# Tuning a nanobody against a Pseudomonas immunity protein

An arginine in a loop of the target, a Pseudomonas immunity protein, meets a tyrosine and two tryptophans of the starting nanobody. Structures and binding outcomes throughout come from computation, not experiment.

Target: MSYLESVIINEPIADVLTAFIPRVPYQTIDYLYVQFKFEVIANGELIEVYKQLFKDGVFVKNEKGQPMKGPNWSVPDFVTLNKYRADTLDTPSNPV

Starting nanobody: EVQLVESGGGLVQAGGSLRLSCVASGILVSTNGLAWYRQPPGNERDWVATIVGKLIDYADSVKGRFTVSRDNAKNTLYLQMNSLEPEDTATYYCWDMASFIWGQGTLVTVSS

A model of the two together, with the target as the first chain:
Amino acid sequence: MSYLESVIINEPIADVLTAFIPRVPYQTIDYLYVQFKFEVIANGELIEVYKQLFKDGVFVKNEKGQPMKGPNWSVPDFVTLNKYRADTLDTPSNPV
Amino acid sequence: EVQLVESGGGLVQAGGSLRLSCVASGILVSTNGLAWYRQPPGNERDWVATIVGKLIDYADSVKGRFTVSRDNAKNTLYLQMNSLEPEDTATYYCWDMASFIWGQGTLVTVSS
């Protein structure tokens, strides 16, 4: 099971979005759920959690309408704990 | 240890082409999600393109001009940039979704 498959299957939707959306477009995350956990898409769960993250101040939009880290953004635990990475000893601290 | 090393940047005239390379170690380009970003002088990093599995997606500003590809044997991600415009001037970075690692960047300067 790949790193991304493991993350999609095991982590809360909100944590997945929080980790990746500042760096990849929404449709990338949508694609991963289609591949690995389709019920999240079929039930409309992904888009509803995404909207809630804006309401919660986790994301804000820049001048171009693109999501960026909001005042309540914080790195999810699965990232800081290197839960799914093969080489946790060499993980550099690069939160951007 | 994960490392990403970009290369291929340089000075090119408007309308020209460049191909950037991102050579990876410590991860497999074939199985990871990877992205290209660019940082214009004095600005924040802007998303350019993402490749995850069979999905390749581009920012509207580069769609039709830039192409992402892989060479799995060389563990290398490419960005082919055609029809370059002065607005494409930036430092270009690759980024790995699994490790959250950035490369050091490669500078592209497009002159008019």

Residues are numbered sequentially along each chain, without an antibody numbering scheme. That arginine is the target's Arg23. Nearby, the nanobody's CDR2 loop lies against the target helix carrying Thr28, Tyr31 and Leu32, while CDR3 reaches Tyr3, Leu4 and Phe20. Each round mutates the working design, the best nanobody so far, and is judged against it.

## Round 1: Val52→Trp

Val52→Trp is computed to be unfavorable. In CDR2, valine rests against the target's Thr28, Tyr31 and Leu32, but with tryptophan no reliable complex emerges. The indole may be too large for this spot.

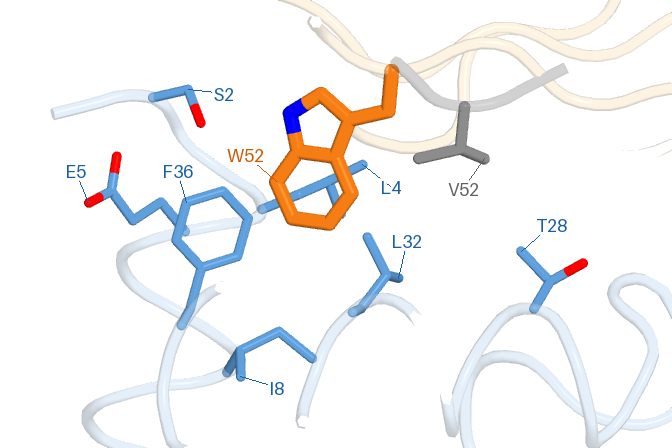
Val52→Trp beside target Thr28 and Leu32, with the old side chain gray, the new one orange and target residues blue. These views use one predicted model apiece and draw its polar contacts as dashes; the discussion ignores those that don't recur across predictions.

## Round 2: Phe100→Leu + Ile101→Lys

With Phe100→Leu + Ile101→Lys in CDR3, predicted affinity decreases. Phe100 covers the target's Ala19, Phe20 and Val79, whereas Ile101 has no regular partner. The variant's placement is uncertain, so lost aromatic packing is only a possible cause.

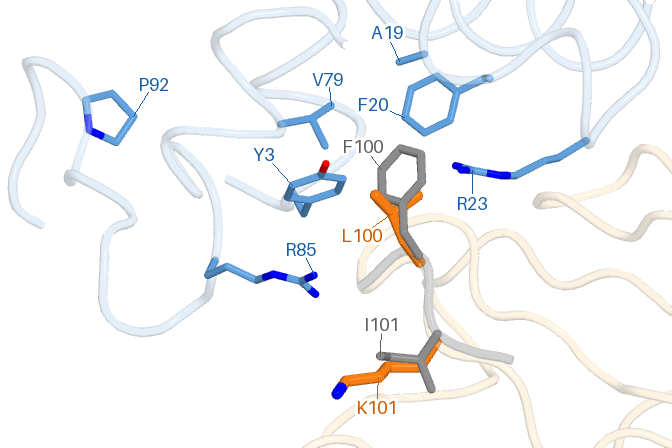
Phe100→Leu + Ile101→Lys near target Ala19, Phe20 and Val79.

## Round 3: Met97→Val + Ser99→Trp

Met97→Val + Ser99→Trp is predicted to bind much more weakly. In CDR3, Met97 reaches the target's hydrophobic Leu4, Phe20 and Val24, while Ser99 grazes Arg85. Valine may be too short to replace methionine, but the variant has no dependable binding geometry to inspect.

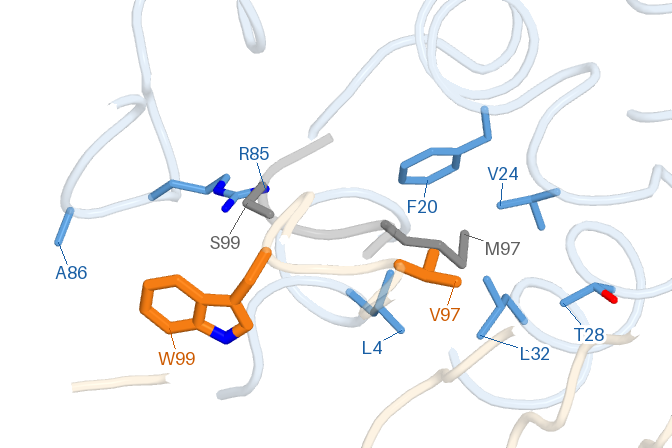
Met97→Val + Ser99→Trp among target Leu4, Phe20, Val24 and Arg85.

## Round 4: Asp57→Asn + Met97→Leu

The modelled interface deteriorates with Asp57→Asn + Met97→Leu. Asp57, in CDR2, only brushes the target's Pro25 and Gln27, and the variant cannot be placed with confidence. Both branched replacements for Met97 accompany losses, suggesting that its flexible chain fits better, though neither is tested alone.

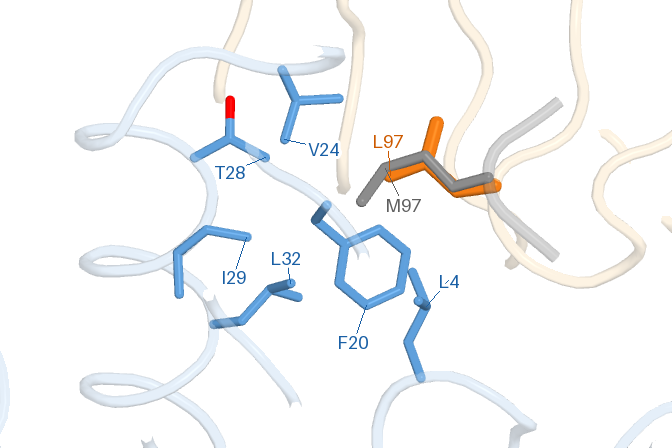
Met97→Leu amid target Leu4, Phe20 and Val24.

## Round 5: Thr50→Asn

Thr50→Asn leaves predicted affinity essentially unchanged. This CDR2 position trades packing against the target's Thr28 for a hydrogen bond to it. The nanobody's Trp95 and Ile101 gain contacts with target Phe20 and Arg85, but its Glu1 approaches the like-charged target Asp87. These effects may cancel, and threonine stays.

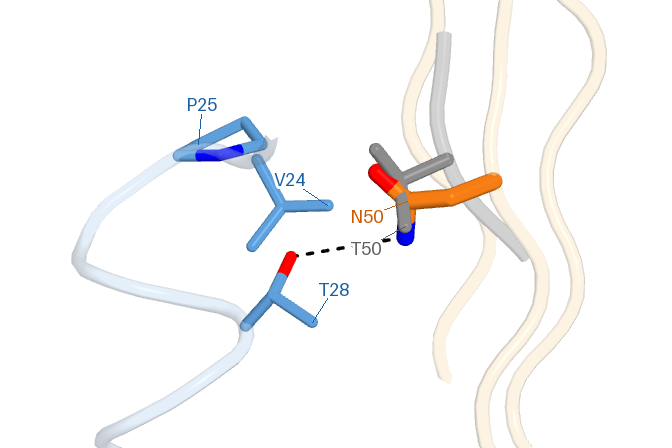
Thr50→Asn beside target Val24, Pro25 and Thr28.

## Round 6: Gly33→Ile + Leu55→Phe

Gly33→Ile + Leu55→Phe is computed to be unfavorable. Gly33 in CDR1 sits at the edge of the target's Leu4, and Leu55 in CDR2 leans on Tyr31. Both mutations add bulk, so crowding is plausible, but the resulting model is too uncertain to show it.

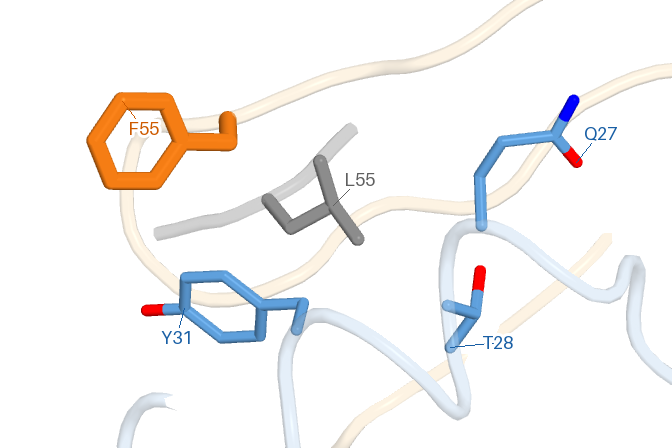
Leu55→Phe near target Gln27, Thr28 and Tyr31.

## Round 7: Lys54→Tyr + Phe100→Arg

Predicted affinity falls with Lys54→Tyr + Phe100→Arg, and no convincing complex forms. Lys54 in CDR2 hydrogen-bonds to the target's Tyr31 through its backbone, which tyrosine could also do. The likelier liability is arginine's charge on the nonpolar patch that Phe100 covers.

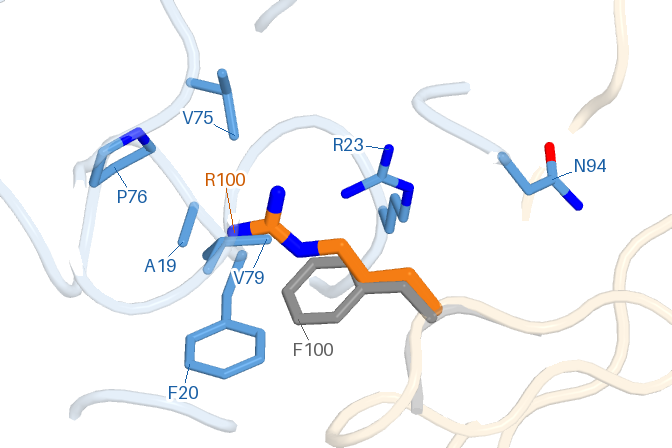
Phe100→Arg, laid onto the earlier design's pose, near target Ala19, Phe20 and Val79.

## Round 8: Trp95→Glu

Trp95→Glu is computed to be roughly neutral. At the base of CDR3, packing against the target's Arg23 and Val24 gives way to a salt bridge with Arg23. The nanobody shifts, gaining contacts with target Leu4 and Arg85 and losing others with Thr28 and Val24. The exchange appears even, and the starting sequence remains the working design.

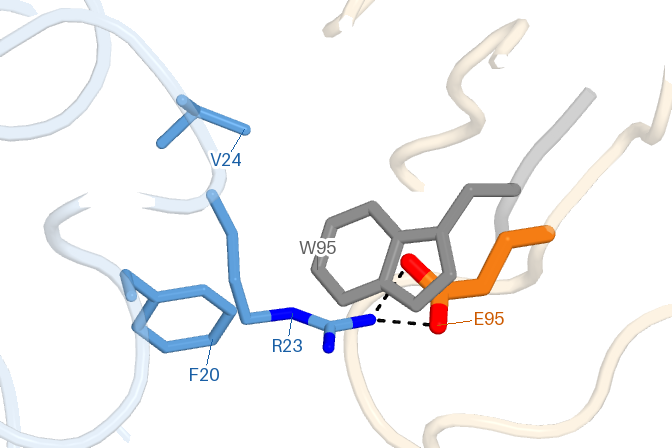
Trp95→Glu beside target Phe20, Arg23 and Val24.

## Round 9: Asp57→Leu

With Asp57→Leu, predicted affinity increases sharply. Where aspartate hardly reaches the target's Pro25 and Gln27, leucine nestles against both. A proline ring and the methylenes of glutamine offer nonpolar surface, which leucine can probably cover without the cost of desolvating a charge. Leu57 enters the working design.

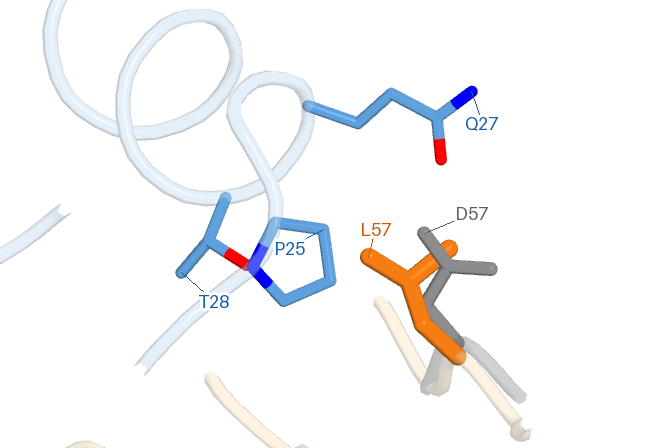
Asp57→Leu against target Pro25, Gln27 and Thr28.

## Round 10: Asn32→Leu + Thr50→Ala

The modelled interface deteriorates badly with Asn32→Leu + Thr50→Ala. In the working design, Asn32 of CDR1 skims the target's Leu4, and Thr50 now only skims Val24, Pro25 and Thr28. Neither replacement keeps a steady contact, but such small losses hardly explain so large a decline.

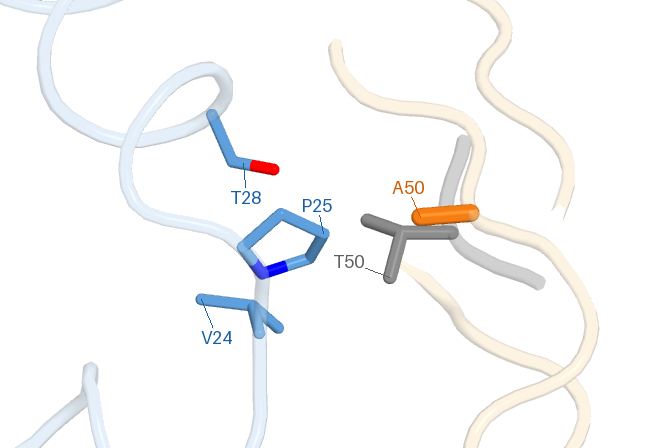
Thr50→Ala near target Val24, Pro25 and Thr28.

## Round 11: Gly53→Leu + Ser99→Trp

Gly53→Leu + Ser99→Trp is predicted to bind more tightly. In CDR2, glycine's glancing contact with the target's Tyr31 becomes leucine packing against Tyr31 and Phe36. Ser99's backbone hydrogen bond to target Arg85 is replaced by tryptophan lying against that residue. Either added surface could supply the gain, and both are kept. Trp99 is evidently tolerable here, which casts suspicion on Val97 in round 3.

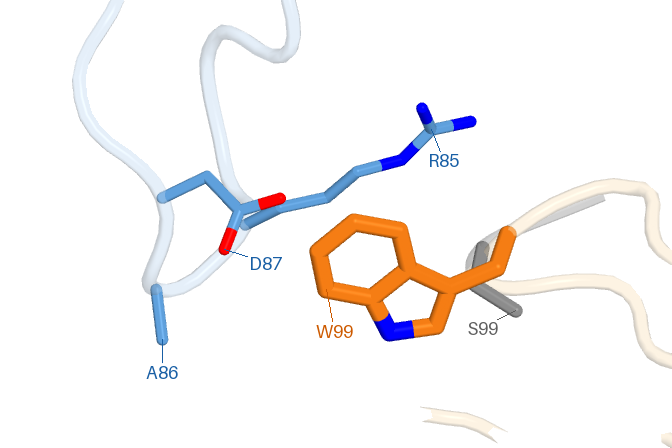
Ser99→Trp beside target Arg85, Ala86 and Asp87.

## Round 12: Leu57→Gly + Ala98→Ile

Predicted affinity decreases with Leu57→Gly + Ala98→Ile. Glycine gives up the packing against the target's Pro25 and Gln27. In CDR3, isoleucine keeps alanine's contact with target Tyr3 and backbone hydrogen bond to Arg85, and adds Thr88. Given round 9, losing Leu57 is the likelier cause.

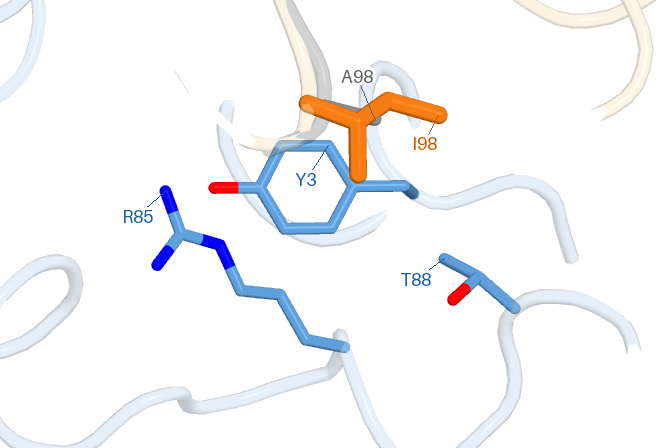
Ala98→Ile near target Tyr3, Arg85 and Thr88.

## Round 13: Leu53→Val + Ala98→Met

Leu53→Val + Ala98→Met is computed to be unfavorable. Valine still meets the target's Tyr31 but falls short of Phe36. Methionine preserves alanine's contacts and adds a backbone hydrogen bond to target Tyr3. Leucine's reach may matter, although the two effects cannot be separated.

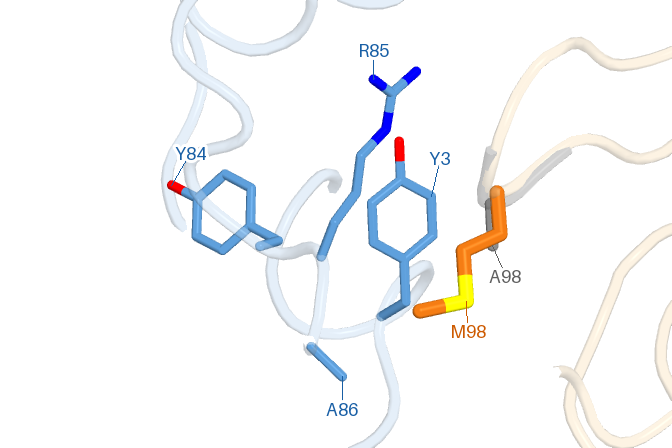
Ala98→Met near target Tyr3 and Arg85.

## Round 14: Phe100→Trp

The Phe100→Trp variant is predicted to bind more weakly. Tryptophan retains the target's Ala19, Phe20 and Val79 and also reaches Val75, so the contacts do not explain the loss. Together with the leucine and arginine variants, this suggests a close fit to phenylalanine.

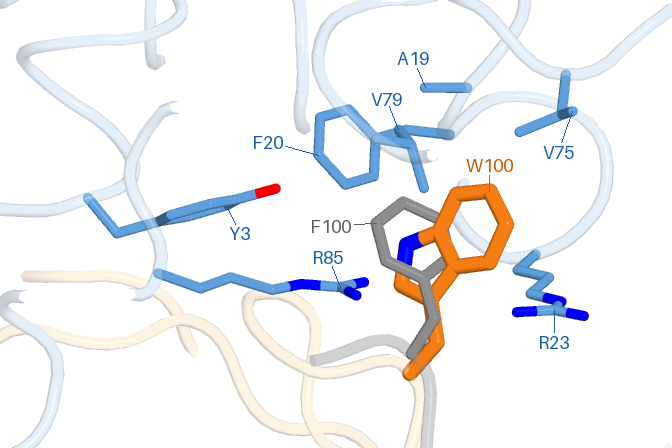
Phe100→Trp among target Ala19, Phe20, Val75 and Val79.

## Round 15: Leu57→His

Leu57→His is computed to be strongly unfavorable. Histidine still touches the target's Gln27 and hydrogen-bonds to Thr28, but leaves Pro25, while the nanobody's Met97 loses its contact with Thr28. The polar bond seems a poor substitute for covering the proline.

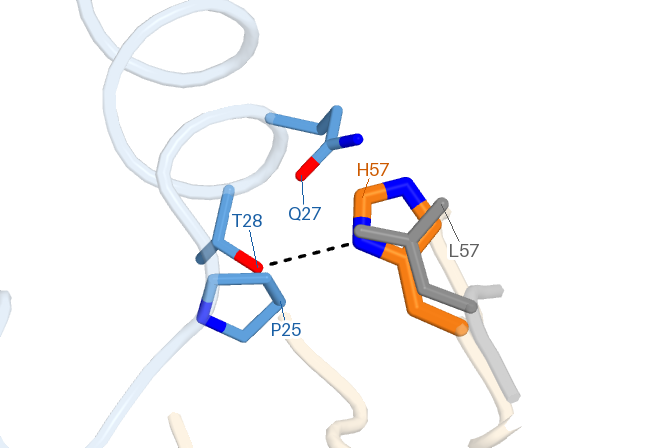
Leu57→His beside target Pro25, Gln27 and Thr28.

## Round 16: Gly33→Leu + Lys54→Ile

Predicted affinity drops steeply with Gly33→Leu + Lys54→Ile. Ile54 keeps the backbone hydrogen bond to the target's Tyr31, and Leu33 and Trp95 gain contacts with target Val24. However, the nanobody's Val52 parts from target Leu32, and Met97 from Thr28. Bulk at position 33 may wedge the surfaces apart, consistent with round 6, though neither round isolates it.

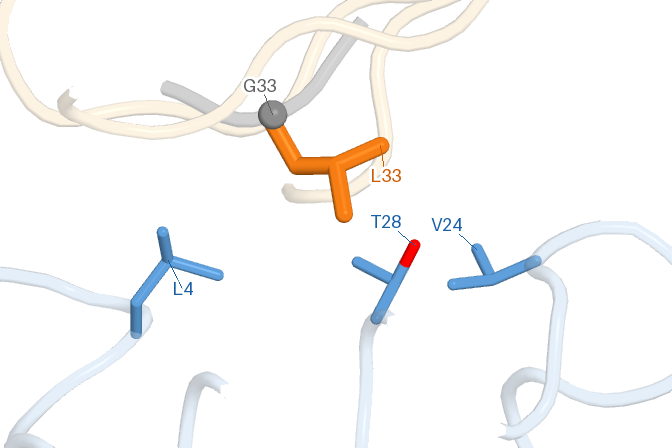
Gly33→Leu near target Leu4, Val24 and Thr28.

## Round 17: Asn32→Ser

The modelled interface deteriorates with Asn32→Ser. Both side chains lie at the fringe of the target's Leu4, so contacts offer no explanation. Since leucine here also accompanies a loss, asparagine may help shape CDR1.

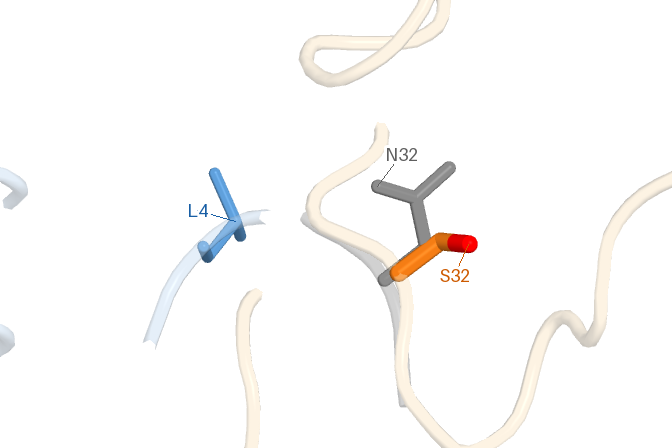
Asn32→Ser near target Leu4.

## Round 18: Ala98→Glu

Ala98→Glu increases predicted affinity and is kept. Like alanine, glutamate rests against the target's Tyr3 and hydrogen-bonds to Arg85 through its backbone. Its negative charge may suit the nearby arginine, but no salt bridge appears, so that explanation is tentative.

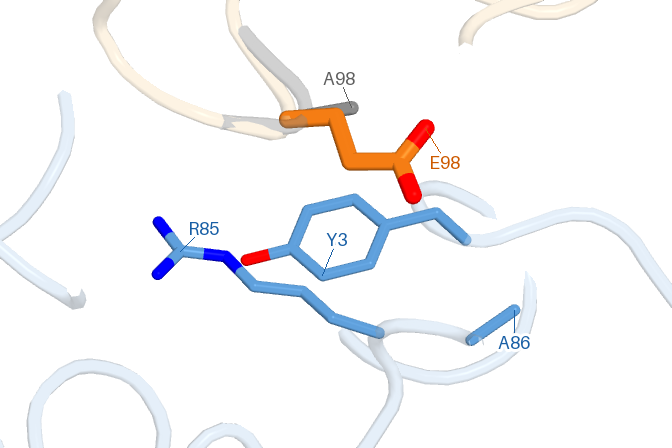
Ala98→Glu beside target Tyr3, Arg85 and Ala86.

## The resulting design

The best design carries Gly53→Leu + Asp57→Leu + Ala98→Glu + Ser99→Trp. It has a confidently modelled interface and is predicted to bind much more tightly than the starting nanobody.

Final nanobody: EVQLVESGGGLVQAGGSLRLSCVASGILVSTNGLAWYRQPPGNERDWVATIVLKLILYADSVKGRFTVSRDNAKNTLYLQMNSLEPEDTATYYCWDMEWFIWGQGTLVTVSS

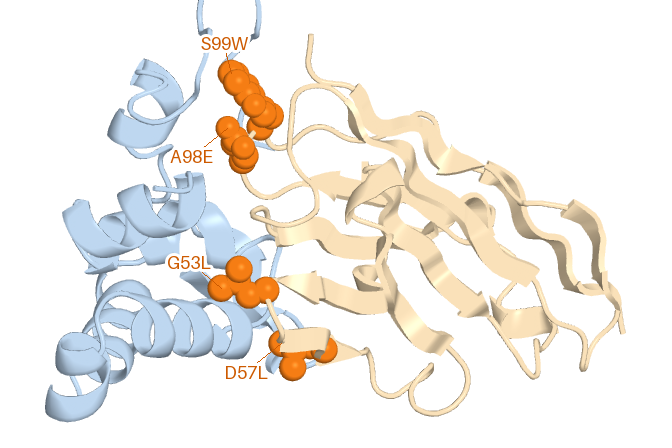
The whole final complex, with the target pale blue, the nanobody pale orange and side chains that differ from the start as orange spheres.

## What this target wants from a binder

The predictions favor medium-sized aliphatic side chains in CDR2. Leu57, covering the target's Pro25 and Gln27, has the clearest support. Val52, Leu53 and Leu55 surround target Tyr31, with Leu53 extending to Phe36 and Lys54 supplying a backbone hydrogen bond.

In CDR3, they favor flexible Met97 against the target's Leu4, Phe20, Val24 and Thr28, and Phe100 against Phe20 and, in the final model, Pro95. Acidic Glu98 and aromatic Trp99 suit the surface around target Arg85, although Trp99's gain is shared with Leu53. The nanobody's Tyr37, Trp95 and Trp102 hold target Arg23, while Trp47 meets Pro25.

The predictions discourage tryptophan at nanobody positions 52 and 100, aspartate or histidine at 57, and replacing Asn32. On weaker evidence from paired mutations, they also discourage bulk at 33, branching at 97 and shortening Leu53 or Leu57. A new hydrogen bond or salt bridge that displaces existing packing brings no predicted gain in these single mutations.